# Editing a minibinder against a GIY-YIG nuclease family protein

The target was a GIY-YIG nuclease family protein from Enterobacterales.

Target sequence: MMEHLYIAKVRNIHTGTCYVKLGYSSNVIQRMKQLITHNIHFEYSEFQLFEHESKLIGYIHDERRVHNLFSRFRAGIRKNVMPDGNTECYDSLYRHDITTQLEKIGYHCIYDEAVEVMNPVNMFIWQ

Starting minibinder: NSKKRRRLRRRQEALQQYADAMEEDDDEDEDDDGDDDEAFRRRRKERFIPLMLSILQALLRSLQ

Predicted structure:
């Protein structure tokens, strides 16, 4: 089992409103595929993946801790609009604050879609 | 030895996650009766396949 925390931009395709989401997965490739292909109201983009410097498991508890720290800044998306993850979204302005908190806990970004997509040859450069 | 075994297991798991994700893509065409739009379905495929590969490469790079 391989755990990750992820951050993504989430856009409501009907209103154009953008949020930042903090999530957890034990199968990150499948999770990203689901987020891209199964959401008909929200577009996910700008993915970042995080690993802890020493922990291999227990990431879900750290995710909850960060959500609790930012709970008053939740976007307030109704569950009938976003049935899965509606309480995990924040105003886009909080992305940096959230990533800073993850780093304080000991997480490092191991994948940043903005960097990877901007350099298409990066897929063949792994040294 | 335990570190080497753990790294091998992580590599194998990352490759398995990628293979599983690509296999499911082959089976989805008929059930997604498409809110009609071949262009929409194609745009999703064109985005997620490169993304999945880039994530796999990052996982292989990040061996703890």
């Amino acid at each position: 089992m391989m755990e990750h925390l992820y951050i993504a931009k989430v856009r409501n395709i009907h209103t154009g409103t953008c949020y930042v989401k903090l999530g957890y997965s034990s199968n990150v490739i499948q999770r990203m595929k689901q987020l891209i292909t199964h959401n008909i109201h929200f577009e996910y983009s700008e993915f970042q993946l995080f690993e802890h410097e020493s922990k291999l498991i227990g990431y879900i508890h750290d995710e909850r801790r960060v959500h609790n720290l930012f709970s008053r800044f939740r976007a307030g998306i109704r569950k009938n609009v976003m049935p899965d993850g509606n309480t995990e979204c924040y105003d886009s302005l909080y992305r940096h604050d959230i990533t800073t908190q993850l780093e304080k806990i000991g997480y490092h970004c191991i994948y940043d879609e903005a960097v990877e997509v901007m350099n298409p040859v990066n897929m063949f450069i792994w040294q | 030895n335990s570190k080497k075994r753990r790294r091998l297991r992580r590599r194998q798991e990352a490759l398995q996650q990628y293979a599983d994700a690509m296999e499911e893509d082959d089976d989805e065409d008929e059930d997604d009766d498409g809110d009609d739009d071949e262009a929409f379905r194609r745009r999703r495929k064109e985005r997620f396949i490169p993304l999945m590969l880039s994530i796999l490469q990052a996982l292989l790079r990040s061996l703890q």

All the structures and binding effects described here came from computation, and none was measured.

1. What changing the binder's arginine 10 to asparagine did, basically, was reduce predicted binding. In the first helix, Arg10 had rested against target Met2 and formed a salt bridge with target Glu51. The short, neutral asparagine kept only the Met2 contact, and binder Leu53 and Gln57 also came away from target Met123. The starting design remained the template, the best design so far and the base for the next mutant.

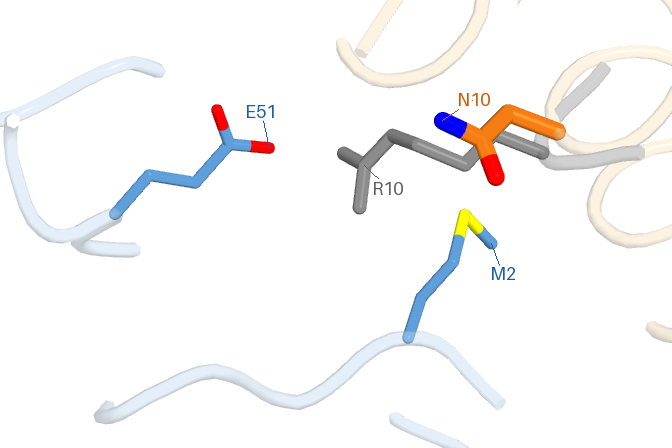
Arginine 10 to asparagine, with the old side chain in gray, the new one in orange, and target Met2 and Glu51 in blue. The close-ups each come from a single predicted structure, whose polar contacts are dashed; a bond that most other predictions lack is treated as absent in the text.

2. Judged against the template, arginine 47 to lysine made no real difference to predicted binding. In the second helix, Arg47 had touched target Ile36, hydrogen-bonded to the backbone of Tyr44 and paired with Glu113. Lysine only grazed target Glu43. A new salt bridge between binder Asp25 and target Lys33 may have offset the losses. The edit was not kept.

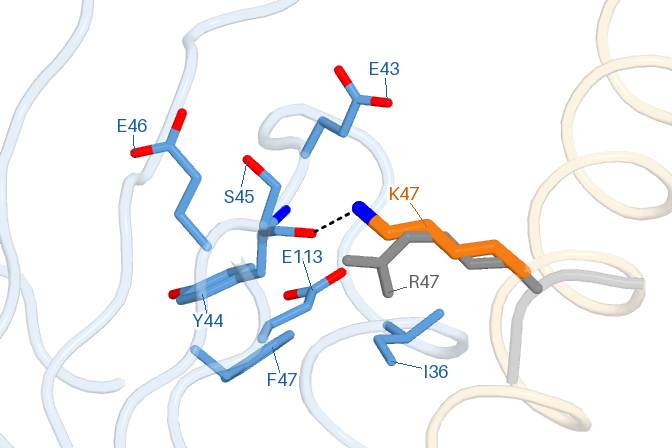
Arginine 47 to lysine, with target residues including Ile36, Glu43, Tyr44 and Glu113.

3. Binding-wise, the arginine 10 to lysine mutant was predicted to be impaired. Lysine preserved the positive charge and the contact with target Met2, but like asparagine it lost the bridge to target Glu51, and binder Leu53 again left target Met123. Charge alone seemed insufficient, perhaps because the bridge needed arginine's longer reach. Arg10 stayed.

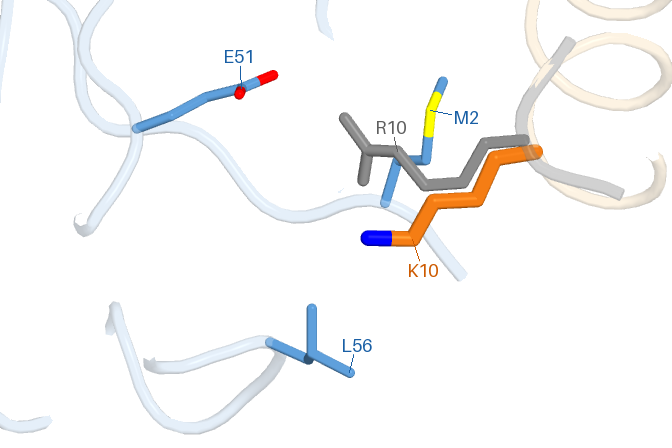
Arginine 10 to lysine, near target Met2, Glu51 and Leu56.

4. For leucine 63 to asparagine, the prediction was improved binding relative to the template. Neither residue made a lasting target contact from this spot in the binder's tail. Its neighbor Gln64, however, now lay against target Glu51 and hydrogen-bonded to Tyr59 and the Lys55 backbone, while a few contacts elsewhere lapsed. Asparagine's different backbone preferences may have let the tail settle there. This mutant became the template.

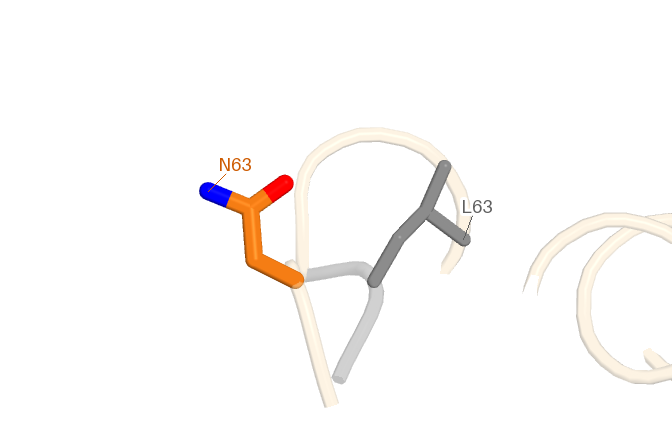
Leucine 63 to asparagine, with no target residue near enough to draw.

5. Changing glutamate 13 to isoleucine basically left predicted binding as it was. From the first helix, Glu13 had touched target Met1 and Met2 and hydrogen-bonded to the Met1 backbone. Isoleucine kept just the Met2 contact, while binder Gln17 gained a possibly compensating hydrogen bond to the backbone of target Ser26. The template stood.

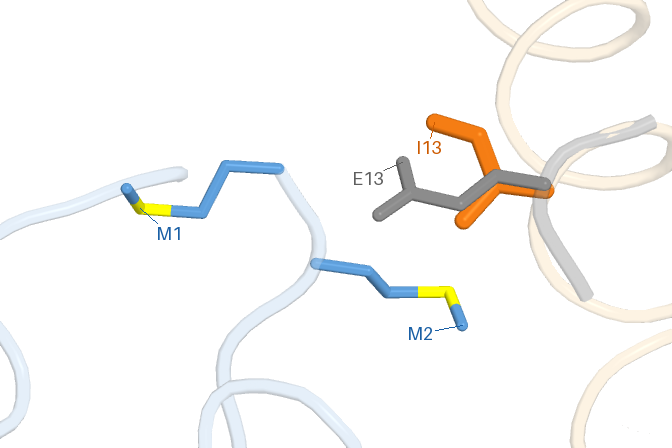
Glutamate 13 to isoleucine, beside target Met1 and Met2.

6. Compared with the template, alanine 21 to threonine diminished predicted binding. Threonine retained this first-helix position's backbone hydrogen bond to target Lys33 and added packing against Ile29 and Lys33. Despite further gains elsewhere, binder Glu13 left target Met2, Gln17 left target Ile29, and Gln64 lost its bond to target Lys55. The branched side chain, less suited to a helix than alanine, may have disturbed the fit. It was discarded.

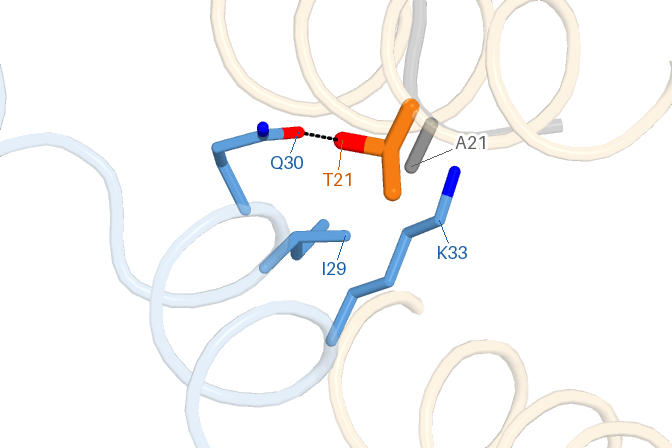
Alanine 21 to threonine, with target Ile29, Gln30 and Lys33.

7. In predicted binding, the glutamate 24 to threonine mutant was essentially unchanged. Glu24, in the loop between the helices, had hydrogen-bonded to target Gln30 and formed a salt bridge with Lys33. Threonine hydrogen-bonded to that lysine, and binder Asp25 took over the bridge, suggesting that this acidic loop had charge to spare. The template kept Glu24.

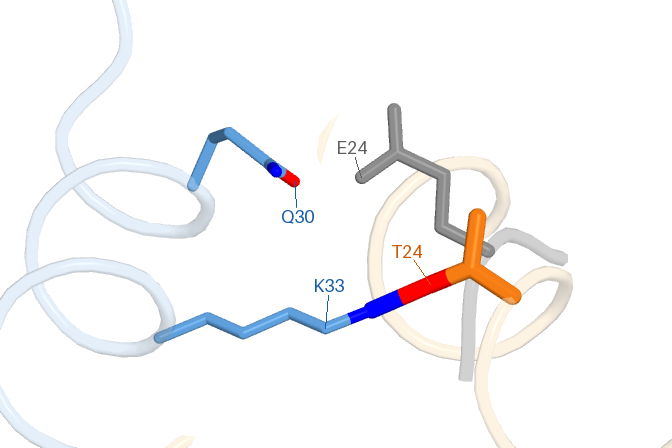
Glutamate 24 to threonine, with target Gln30 and Lys33.

8. For glutamate 13 to arginine, the computed call was weaker binding than the template's. Arginine only brushed target Met1 and Met2, giving up glutamate's packing and its hydrogen bond to the backbone. Isoleucine had at least held on to Met2, which might explain the difference, though the reversed charge could also have mattered. The edit was dropped.

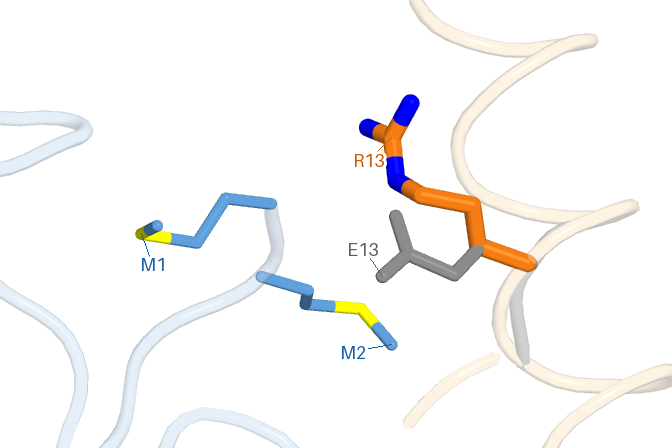
Glutamate 13 to arginine, next to target Met1 and Met2.

9. What alanine 14 to leucine did, in effect, was leave modelled binding alone. Ala14, in the first helix, had scarcely reached target Met2 and Ile29. Leucine settled against Met2, and binder Asp25 paired with target Lys33, but Arg10 lost its bridge to target Glu51 and binder Glu13 and Gln17 lost some packing. Gains and losses apparently cancelled, and alanine stayed.

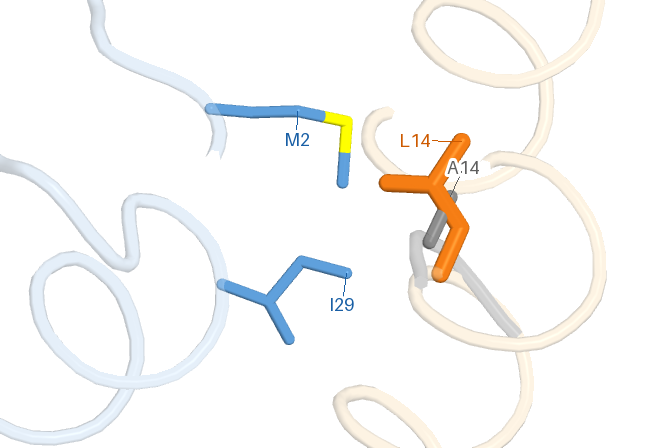
Alanine 14 to leucine, with target Met2 and Ile29.

10. Set against the template, phenylalanine 48 to isoleucine brought no clear change in predicted binding. The second-helix ring had leaned on target Lys33, and isoleucine touched both Lys33 and Thr37. Meanwhile binder Arg44 left target Thr37, and Met52 left target Met32. A smaller hydrophobic residue seemed adequate here, but it was not adopted.

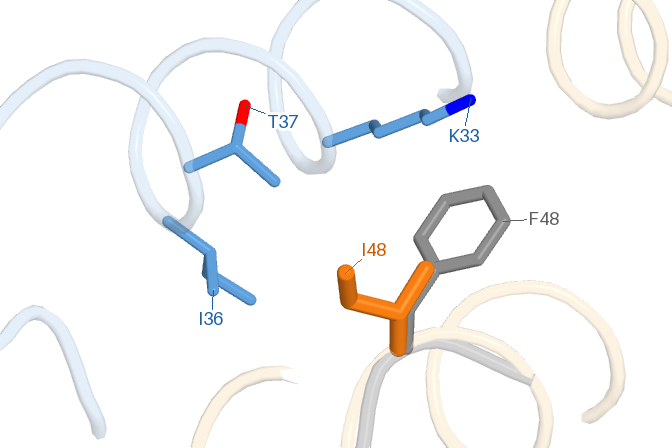
Phenylalanine 48 to isoleucine, with target Lys33, Ile36 and Thr37.

11. As for binding, the isoleucine 55 to lysine mutant was computed to be impaired. In the second helix, Ile55 had nestled against target Met32 and Tyr111. With lysine, the binder took a different pose, and the new side chain merely skimmed target Asn122. Burying a charge in that hydrophobic patch was probably too costly. The template retained Ile55.

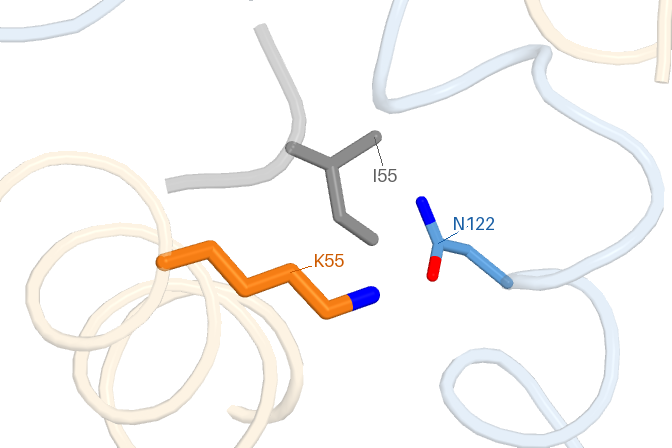
Isoleucine 55 to lysine, with the old binder laid onto the new pose and target Asn122 drawn.

12. With glutamine 64 to aspartate, predicted binding weakened relative to the template. The binder's last residue had lain against target Glu51 and Leu56, hydrogen-bonding to Tyr59 and the backbones of His52 and Lys55. Aspartate held none of these contacts. Its shorter side chain lacks glutamine's hydrogen-bond donor, and target Glu51 may have repelled it. Gln64 stayed.

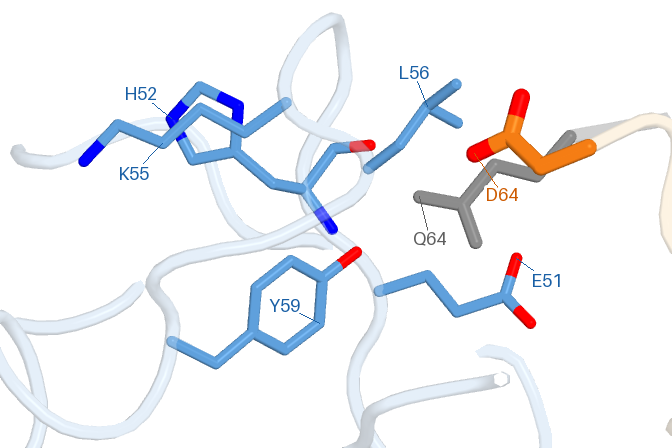
Glutamine 64 to aspartate, with target Glu51, His52, Lys55, Leu56 and Tyr59.

13. What methionine 52 to alanine did, basically, was boost predicted binding. Met52, in the second helix, had pressed against target Ile29 and Met32, whereas alanine hardly reached Ile29. Some packing elsewhere went too, but binder Phe40 met target Ile40, and binder Gln17 and Arg44 gained hydrogen bonds to the backbones of target Ser26 and Ile36, respectively. Removing bulk may have let the helices seat better. This mutant became the template, carrying Asn63 with it.

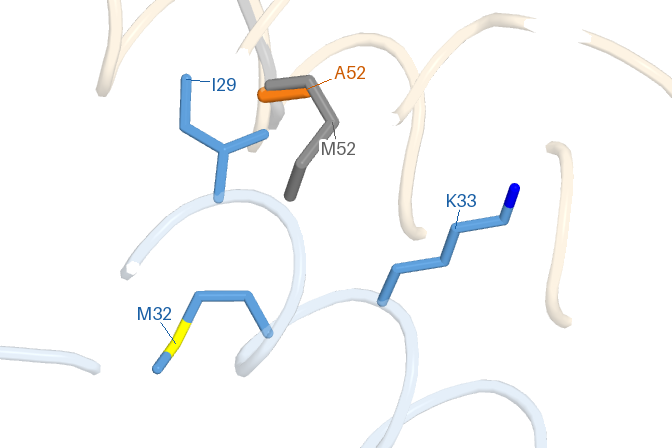
Methionine 52 to alanine, with target Ile29, Met32 and Lys33.

14. Judged against the new template, arginine 44 to tyrosine greatly diminished predicted binding. From the second helix, Arg44 had hydrogen-bonded to the backbones of target Ile36, Asn39 and Phe42 while touching Ile36 and Thr37. Tyrosine offered only packing, against target Lys33 and Thr37. The pose shifted, and binder Arg11 replaced Arg10 at target Met2 and Glu51. Arginine's fan of hydrogen-bond donors had probably anchored the helix. The edit was rejected.

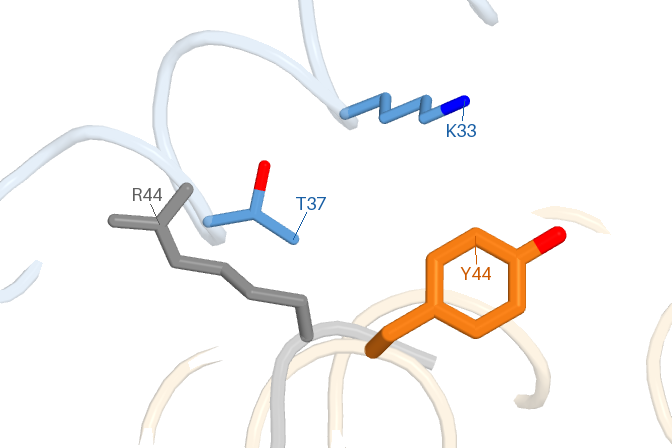
Arginine 44 to tyrosine, with the old binder laid onto the new pose and target Lys33 and Thr37 drawn.

15. Binding-wise, the glutamate 24 to glutamine mutant was predicted to be about the same. In this template, the loop's Glu24 had no persistent target contact, so removing its charge presumably cost little. Glutamine lightly touched target Lys33, and binder Glu13 gained a hydrogen bond to the backbone of target Met2. The template was left as it was.

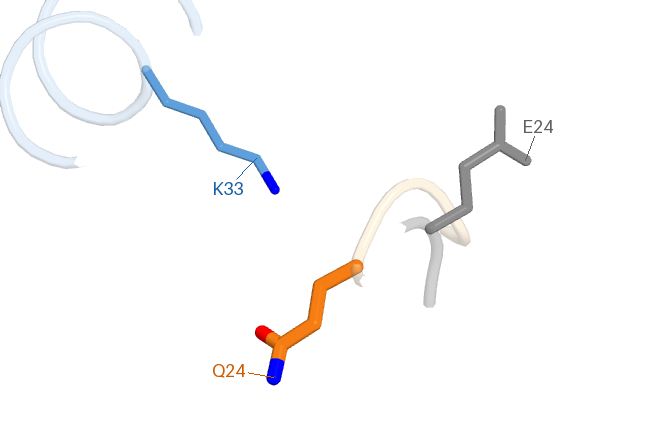
Glutamate 24 to glutamine, near target Lys33.

16. For leucine 56 to tyrosine, the computed call was unchanged binding relative to the template. The binder's Leu56, in the second helix, had made only glancing contact with target Ile29 and Trp126, and tyrosine just grazed Ile29. The position seemed too peripheral for the ring to matter, and leucine remained.

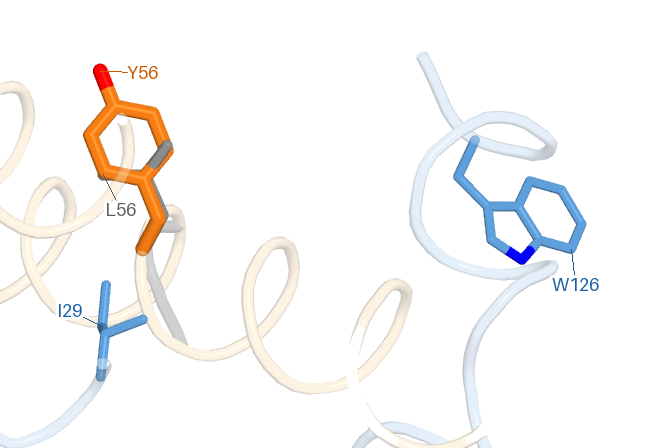
Leucine 56 to tyrosine, with target Ile29 and Trp126.

17. What alanine 52 to tyrosine did was sharply reduce predicted binding. The ring lay against target Ile29 and Lys33, and binder Asp25 and Phe48 gained contacts. But the first helix lost ground: Tyr18 left target Ile29, and Gln17 and Ala21 lost their hydrogen bonds to target Ser26 and Lys33. With alanine ahead of methionine and far ahead of tyrosine, bulk here appeared to crowd the neighboring helix. Ala52 stayed.

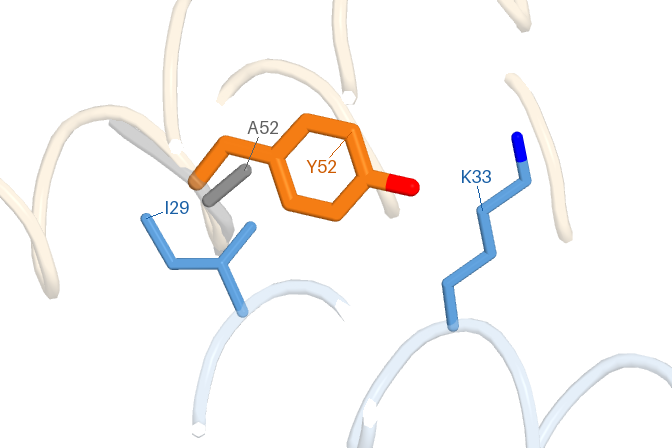
Alanine 52 to tyrosine, with target Ile29 and Lys33.

18. Tried on the current template, glutamate 13 to isoleucine conferred no appreciable change in predicted binding. As before, isoleucine gave up the packing and hydrogen bond with target Met1 but stayed against Met2, suggesting that the Met1 contacts were dispensable. The edit was not carried forward.

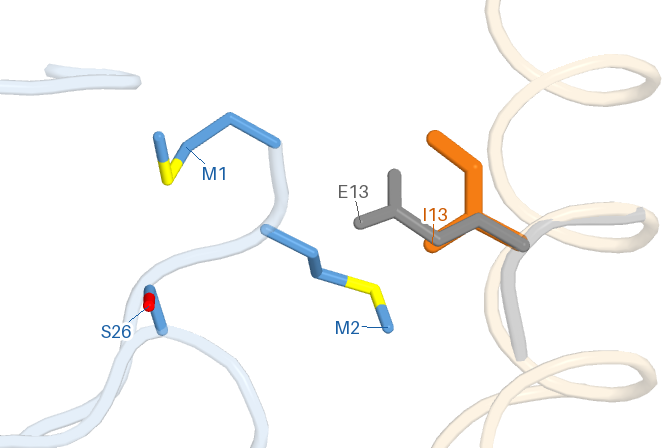
Glutamate 13 to isoleucine, with target Met1, Met2 and Ser26.

The best design overall combined leucine 63 to asparagine with methionine 52 to alanine, and it was predicted to bind far better than the starting minibinder.

Final sequence: NSKKRRRLRRRQEALQQYADAMEEDDDEDEDDDGDDDEAFRRRRKERFIPLALSILQALLRSNQ

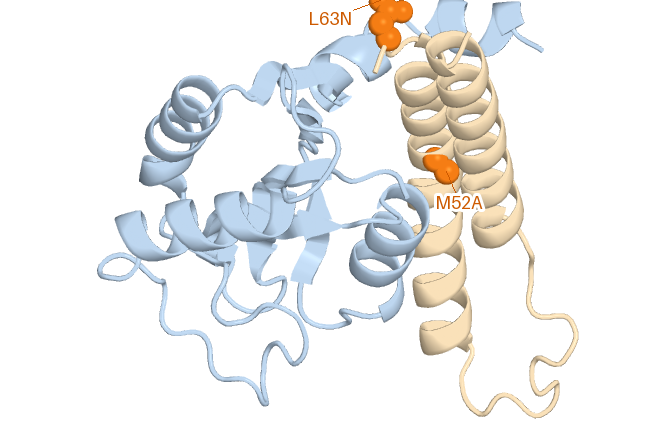
The final complex, with the target in pale blue, the binder in pale orange, and the side chains that differ from the start as orange spheres.

For this target, the predictions favored a hydrophobic face on the binder's second helix. Phe48, Leu51, Ile55 and Leu59 covered a patch including target Ile29, Met32, Ile36, Phe47, Leu49 and Tyr111. Isoleucine could stand in at position 48, while the roles of Leu51 and Leu59 were inferred from modelled contacts alone.

Around that face, the predictions favored long polar side chains on the binder: Arg44 for the target backbone at Ile36, Asn39 and Phe42, Arg10 for target Glu51, and Gln64 for target His52, Lys55 and Tyr59. They also preferred small alanines at binder positions 21 and 52 and asparagine over leucine at 63. Both retained edits seemed to work by helping other residues reach the target. Binder positions 14, 24, 47 and 56 tolerated the replacements tried, and position 13 accepted isoleucine.

The things to avoid in the binder, by these predictions, were bulk at position 52 and tyrosine in place of Arg44 above all, followed by lysine in the hydrophobic face at 55, threonine at 21, arginine at 13, and shorter substitutes for Arg10 or Gln64.